The target is the cell division protein BolA from Gammaproteobacteria.

Target sequence: MDTNQVKQLLEADLPDCSFEVKSEHVAGDGGHYEIHAVGECFGELSRVKAQQLVMRCIAKQIASNEIHAVHIRTYTQQQWNSYQGNQS

Starting minibinder sequence: SERKLRKLKKILKNLKKLYKEAKEAGLSKIYINLVLAAMSFAKSEIKEEEQNPEDEEDVSFIVNFNVRGKITTVEITEKGTEAFKKALSKL

Here is the predicted structure of the unmutated complex.
């Protein structure tokens, strides 16, 4: 899947969150993604529950092997704003 | 923090060792590619920490991957890669 397809799945399931999706090519293989998920709900969730919330959006694609592996980083909007400030 | 960055670099070192061991043992391409993916994710965590330093006592990251049609979630810490290796052995 391309990164836009992955992003669309995430946004459809969690429309109140924002996402950045990066494709990682490992030894020429696709299907590996890093996902940055931004939403206020992540500030109140444990790391496991935050992972599960994001994983829910793409669980079917992981089970079908359209997605091989993912690394998920979650942020509150405040954490994300700090990140954006450091990049400007 | 320097502490978090040091722990993340230890995780990457342990993953590089796992990669070398997996290649020497002739393990599957799927196994090796997942180890390489974990190494790439660790490098991303290091870059993020260098740009946005945080103070955290517990340092880990989570990898989610497919094992026989079932989603497997593994936490990787500076203590080693044994949980990851155990999950990978089920491939």
């Amino acid at each position: 899947m391309d990164t836009n397809q992955v992003k669309q799945l995430l946004e459809a399931d969690l429309p109140d969150c924002s996402f950045e999706v990066k494709s990682e090519h490992v030894a020429g293989d696709g299907g590996h993604y890093e996902i940055h998920a931004v939403g206020e709900c992540f500030g109140e969730l444990s790391r496991v529950k935050a992972q599960q919330l994001v994983m829910r959006c793409i669980a079917k694609q992981i089970a079908s092997n359209e997605i091989h592996a993912v690394h998920i980083r979650t942020y509150t909007q405040q954490q994300w704003n700090s990140y954006q400030g450091n990049q400007s | 923090s320097e502490r978090k960055l040091r722990k993340l670099k230890k995780i990457l070192k342990n993953l590089k060792k796992l990669y070398k061991e997996a290649k020497e043992a002739g393990l599957s391409k799927i196994y090796i590619n997942l180890v390489l993916a974990a190494m790439s994710f660790a490098k991303s965590e290091i870059k993020e920490e260098e740009q946005n330093p945080e103070d955290e006592e517990d340092v880990s990251f989570i990898v989610n991957f497919n094992v026989r049609g079932k989603i497997t979630t593994v936490e990787i810490t500076e203590k080693g890669t044994e949980a990851f290796k155990k999950a990978l052995s089920k491939l």

All structures and effects described here are computed rather than measured, with each effect judged by how a predicted interface scores.

## Variant 1

L34I+F41L+V63I is a poorer predicted binder than the starting design, which remains the template. In the template, F41 on the binder's second helix lies against target Y33, A69, V70 and H71, while binder L34 and V63 only graze the target. The variant cannot be placed with confidence. Loss of the aromatic ring is a plausible cause, although the three substitutions are not separated.

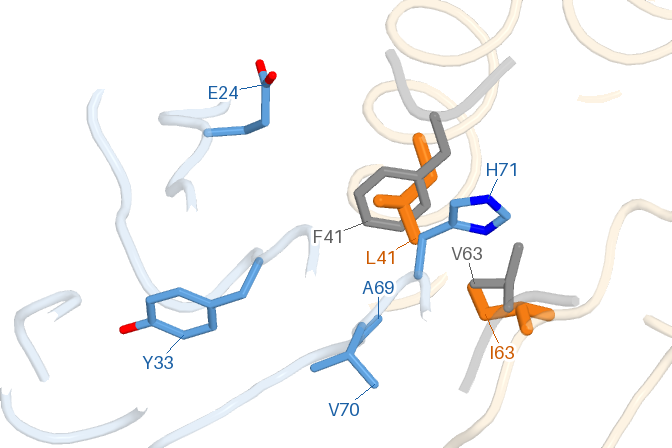
F41L and V63I near target Y33, A69, V70 and H71, with old side chains gray, new ones orange and target residues blue. Only one of the repeated predictions is pictured each time, with dashes for its possible hydrogen bonds; some don't hold up in repeat predictions, and the text doesn't count them.

## Variant 2

L36M is predicted to be neutral and is not kept. Leucine at this second-helix position rests on target V26, and methionine reaches A27 as well. Meanwhile, binder N33 loses its packing against target V26, and binder E48 its salt bridge to target R73. The gain and the losses may cancel.

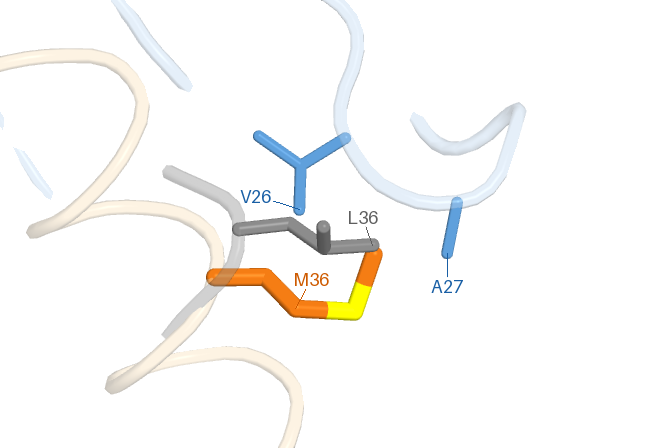
L36M beside target V26 and A27.

## Variant 3

F65Y leaves predicted affinity about the same, so the template stands. Either ring, projecting from the binder's first strand, lies against target A69. The added hydroxyl finds no partner on the target, and binder N66 loses a hydrogen bond to the backbone of target A63 at little apparent cost.

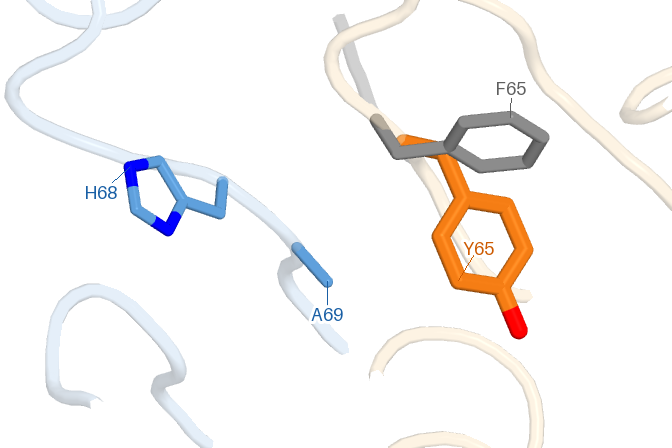
F65Y beside target H68 and A69.

## Variant 4

With F41Q+I62V+E75W, predicted affinity falls sharply. In the template, binder I62 on the first strand touches target Q51, and binder E75 on the second strand has no lasting contact. No reliable complex emerges for the variant. A flexible, polar glutamine probably replaces the broad packing of binder F41 poorly, but the other substitutions may share the blame.

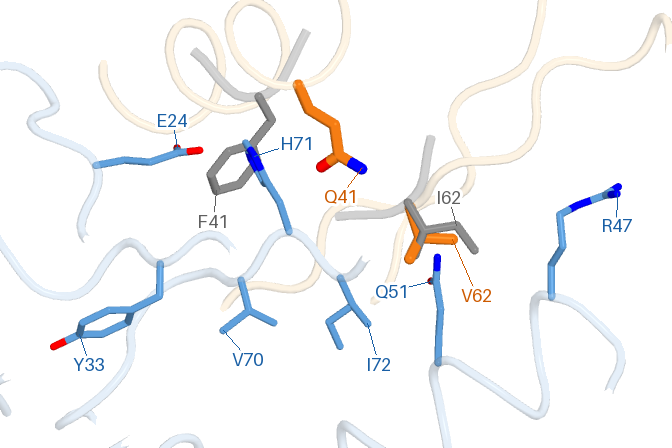
F41Q and I62V with target Y33, Q51, V70 and H71.

## Variant 5

A37W+S60Y+F65Y is predicted to be strongly deleterious. In the template, the small helical A37 sits against target H32, and the loop residue S60 forms a hydrogen bond with target R47. The variant's position on the target is uncertain. Since F65Y alone is tolerated, suspicion falls on the added bulk at binder position 37, position 60 or both.

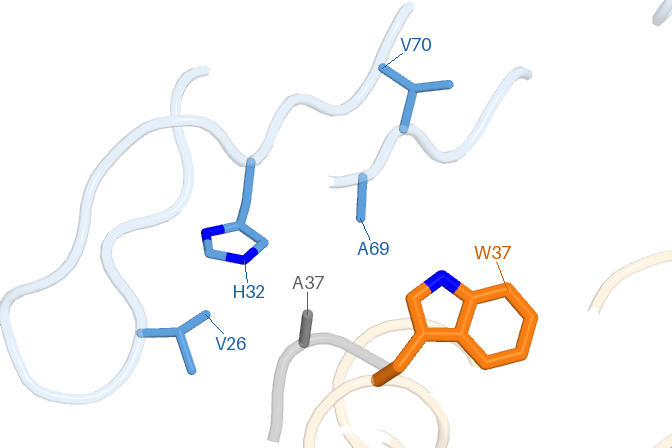
A37W, overlaid on the template's pose, near target V26, H32, A69 and V70.

## Variant 6

E45S is predicted to improve binding, and this variant becomes the template. From the second helix, glutamate packs against target H71, hydrogen-bonds to it and forms a salt bridge with target R73. Serine makes only a hydrogen bond to R73. These sparser contacts do not explain the gain, and they caution against assuming that every salt bridge helps.

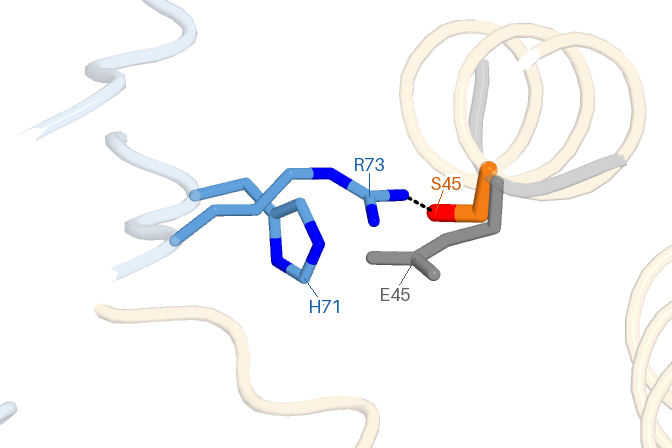
E45S beside target H71 and R73.

## Variant 7

F41Y is inferior to the new template by the score. Phenylalanine contacts target E24, Y33, E34, V70 and H71, whereas tyrosine contacts only H71 and R73. Binder S40 also loses its hydrogen bond to target E24, although binder S44 and V63 gain contacts. In this background the ring appears to shift out of its site without finding a partner for its hydroxyl.

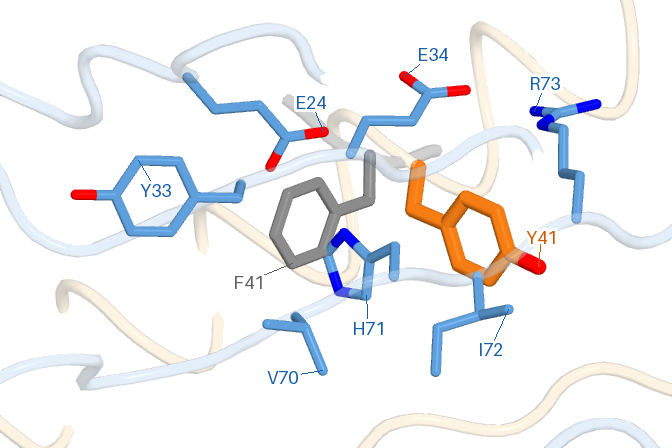
F41Y among target E24, Y33, E34, V70, H71 and R73.

## Variant 8

G69Q gives a much poorer predicted binder. The glycine lies in the loop between the binder's first two strands and only brushes target A63, and the variant has no dependable docked structure. Glycine can adopt backbone angles that other residues disfavor, so glutamine may distort the turn or simply lack room.

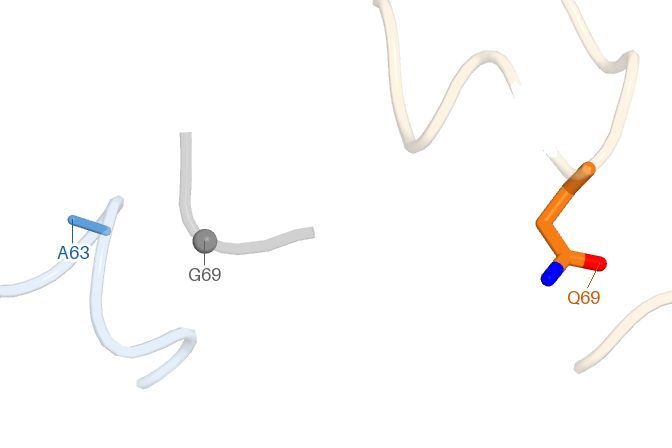
G69Q, superimposed on the template's pose, next to target A63.

## Variant 9

N64K+I71L is predicted to impair binding severely. Binder N64, on the first strand, pairs its backbone with target V70 and lies against M55 and V70. Binder I71, on the second strand, meets target A59, I62 and A63. The new contacts cannot be assigned reliably. A charge near this largely nonpolar surface, or altered branching at position 71, could spoil the fit.

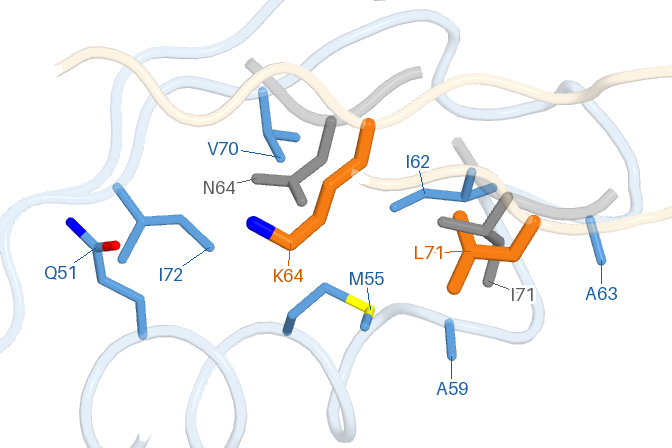
N64K and I71L with target M55, A59, I62, A63 and V70.

## Variant 10

Predicted affinity falls with S40D+E54K+F65M. Helical position 40 loses its hydrogen bond to target E24, and loop position 54 loses its salt bridge to target R47. Each new residue carries the same charge as the former partner, which suggests repulsion. Binder M65 still touches target A69, but binder F41 loses several contacts. No single substitution can be held responsible.

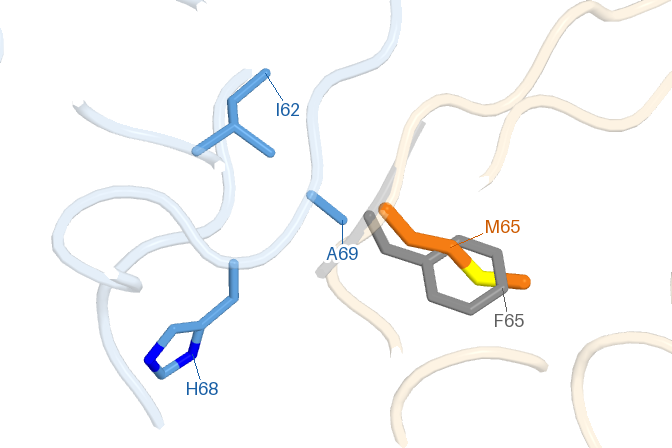
F65M near target I62, H68 and A69.

## Variant 11

F41Y+N64F is a much better predicted binder and becomes the template. Binder F64 keeps the backbone pairing with target V70 and extends its packing from M55 and V70 to Q51, Q52 and I72. Binder Y41 now retains all the contacts of phenylalanine and adds hydrogen bonds to the backbone of target Y33 and A69.

The only difference from variant 7 is N64F, which is therefore predicted to be beneficial when Y41 is present. The larger ring may fill the space between the target's helix and strand, seating the binder so that the tyrosine hydroxyl is satisfied. Whether tyrosine outperforms phenylalanine at position 41 in this setting is untested.

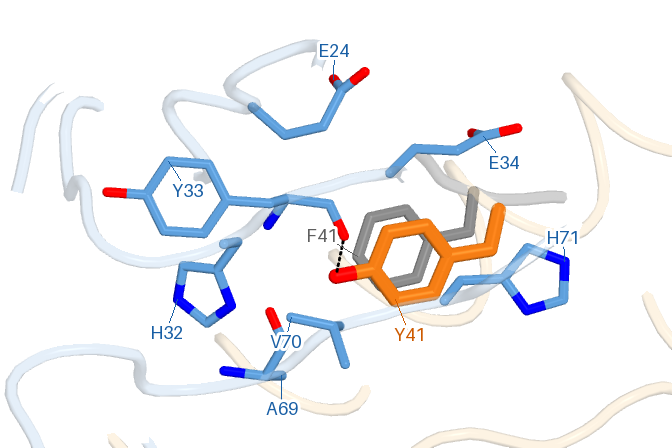
F41Y among target E24, Y33, E34, A69, V70 and H71.

## Variant 12

E48M is predicted to be deleterious. Glutamate, late in the second helix, touches target R73, and methionine adds Y75 and Y83. However, binder Y41 exchanges its hydrogen bonds to the backbone of target Y33 and A69 for one to I72. The local gain seems to come at the price of displacing a more central residue.

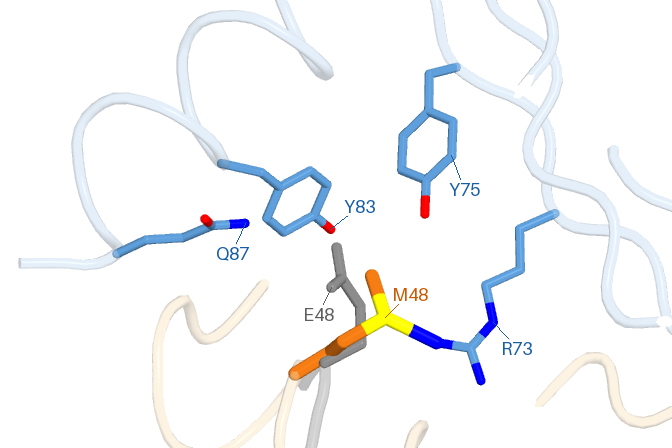
E48M near target R73, Y75 and Y83.

## Variant 13

K47H+F64L is far inferior by the score. Binder K47, on the second helix, makes no persistent contact, whereas binder F64 is surrounded by target Q51, Q52, M55, V70 and I72. The variant yields no trustworthy pose. Leucine probably fills the aromatic site inadequately, although an effect of K47H cannot be excluded.

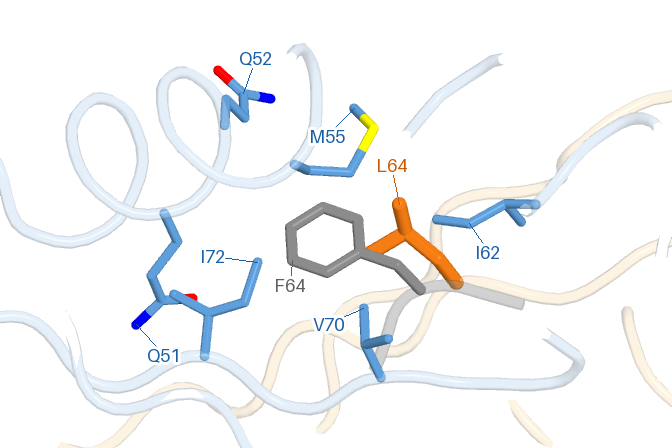
F64L, overlaid on the template's pose, among target Q51, Q52, M55, V70 and I72.

## Variant 14

S45E+I62L makes little difference to predicted binding and is not carried forward. Glutamate regains its salt bridge to target R73. Leucine, like isoleucine, touches target V48 and keeps a backbone hydrogen bond to H71. Binder E48 gains a salt bridge too, but binder Y41, S60 and F64 each lose a packing contact, perhaps offsetting the new charge pairs.

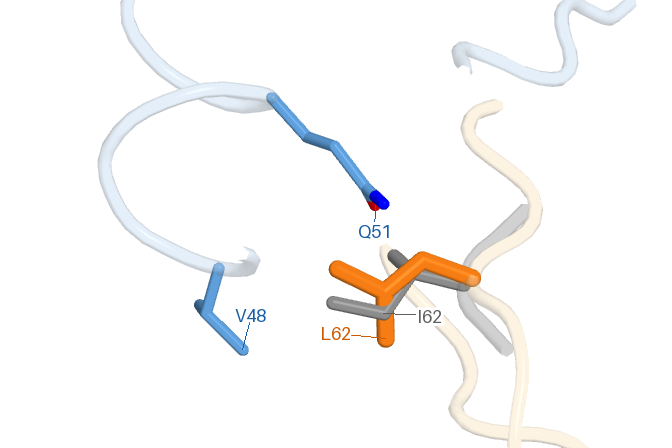
Binder I62L beside target V48 and Q51.

## Variant 15

For L34W+V63A+N66Q, predicted affinity falls steeply. Binder L34 and V63 have only marginal contacts. Binder N66, on the first strand, hydrogen-bonds to the backbone of target I62 and A63 and pairs its own backbone with H68. The variant is not docked with confidence. Glutamine may be too long to preserve that network, but the size changes at positions 34 and 63 could also matter.

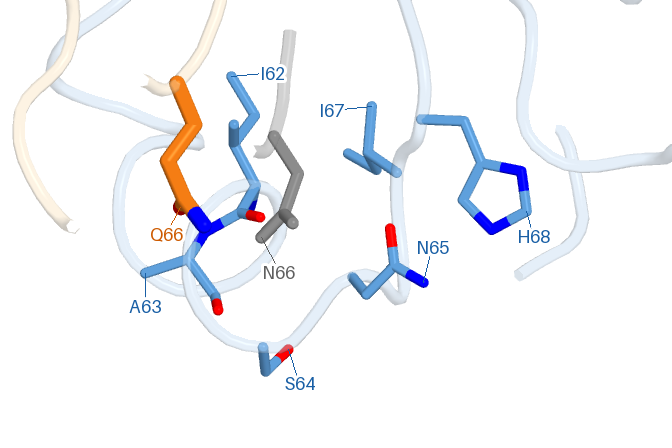
N66Q near target I62, A63, N65 and H68.

## Variant 16

V63I alone is predicted to impair binding. Both side chains merely skim target A69 and V70, so the local contacts offer no explanation. Elsewhere, binder Y41, S60 and F64 lose packing against target E34, R47 and Q52, respectively, which may reflect a small shift of the interface.

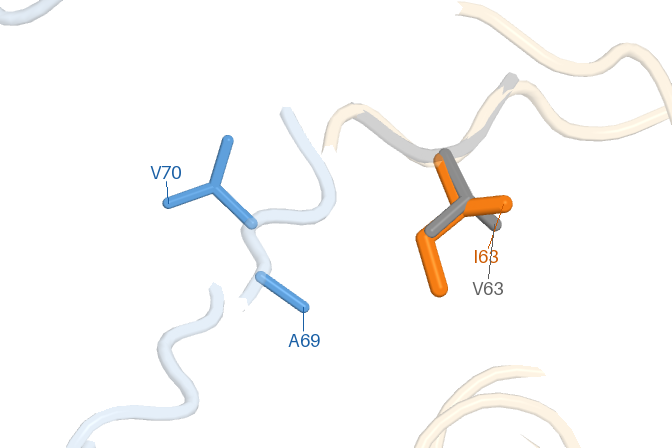
V63I beside target A69 and V70.

## Variant 17

S45E+E48M+V63I is superior by the score and becomes the template. Binder E45 keeps the hydrogen bond to target H71 and forms a salt bridge with R73. Binder M48 lies against target R73 and Y83, and binder I63 now packs against target A69. A salt bridge also appears between binder K29 and target D29.

E48M and V63I are each predicted to be deleterious alone, and S45E is neutral alongside I62L, so the effects do not appear to add. Unlike in variant 12, binder Y41 keeps its hydrogen bonds to target Y33 and A69. Glutamate at position 45 may supply target R73 with the acidic neighbor that E48M removes.

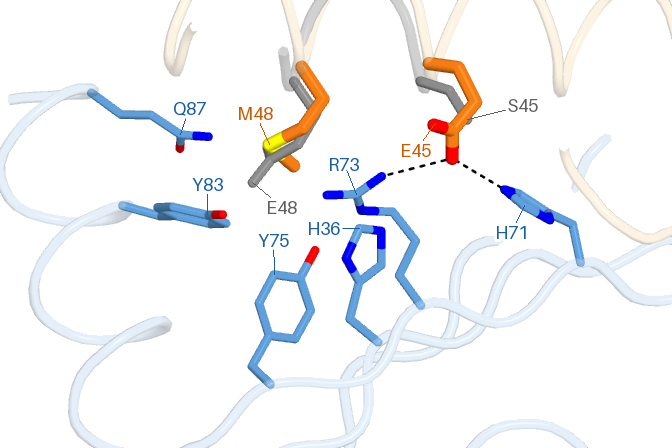
E48M and S45E with target H71, R73, Y75 and Y83.

## Variant 18

E54Y+F61V is a far poorer predicted binder. Binder E54 hydrogen-bonds from its loop to target Y83, and binder F61 on the first strand rests against target H71. Both replacements scarcely reach those partners, and binder I62 loses contact with target V48. Either the lost polar bond or the lost ring packing could account for the decline.

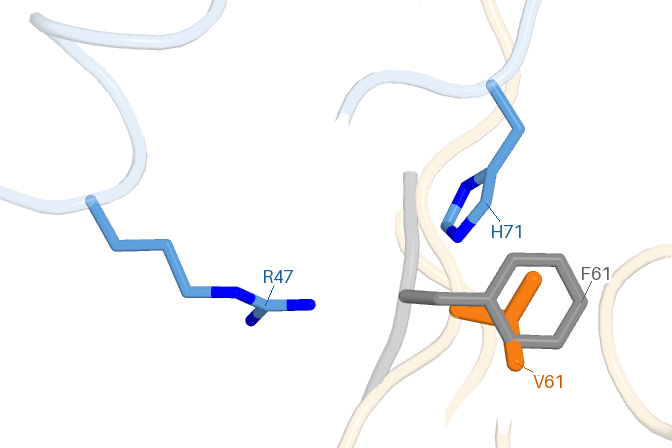
F61V near target R47 and H71.

## Variant 19

Y41T+F64P+E75P is predicted to impair binding greatly. Of the tyrosine's partners, threonine retains only target H71. Proline at position 64 still touches target M55 and V70 but, lacking an amide hydrogen, cannot donate a backbone hydrogen bond, and the pairing with V70 disappears. Binder P75 meets target V48, while the second helix loses contacts with target V26 and D29. The binder appears to shift, plausibly because both aromatic anchors are gone.

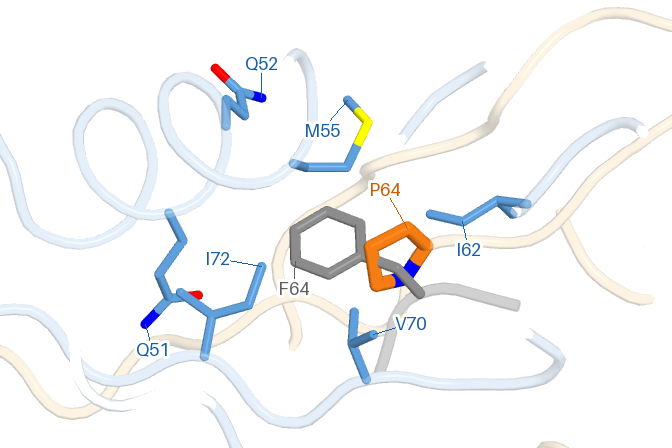
F64P among target Q51, M55, V70 and I72.

## The resulting design

Variant 17 is the best design overall and a far better predicted binder than the start. It carries F41Y+E48M+V63I+N64F, with position 45 restored to glutamate.

Final sequence: SERKLRKLKKILKNLKKLYKEAKEAGLSKIYINLVLAAMSYAKSEIKMEEQNPEDEEDVSFIIFFNVRGKITTVEITEKGTEAFKKALSKL

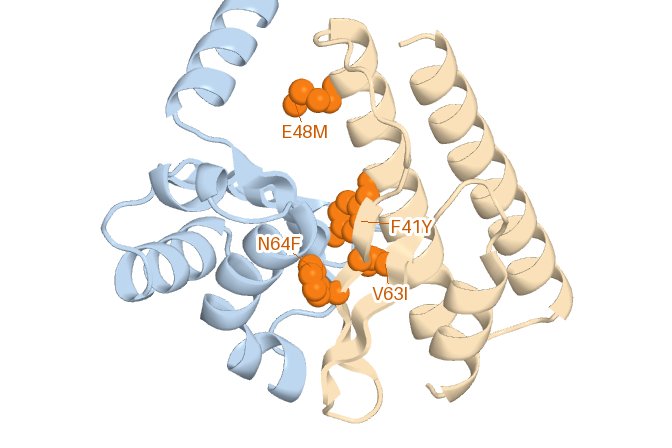
The final complex, with the target pale blue, the binder pale orange and side chains that differ from the start as orange spheres.

## What the target asks of a binder

The predictions favor a binder strand that pairs with the target backbone at H68 and V70, supported by two aromatic anchors. Phenylalanine at binder position 64 fills the site formed by target Q51, M55, V70 and I72. With that ring present, tyrosine at binder position 41 packs broadly and bonds to the backbone of target Y33 and A69. Binder F61, N66 and I71 extend the interface and are best retained, although each is altered only in combination.

Along the helix, the favored arrangement has a small residue at position 37, serine at 40 facing target E24, and glutamate at 45 with methionine at 48 around target R73, accompanied by isoleucine at strand position 63. Methionine at binder position 36 and tyrosine at 65 are tolerated.

The predictions argue against replacing binder G69 with glutamine. On the evidence of combined substitutions, they also disfavor nonaromatic replacements for either anchor, proline in the pairing strand, and like charges opposite target E24 or R47. F41Y, E48M and V63I are favored only in combination, so each is best judged together with its partners.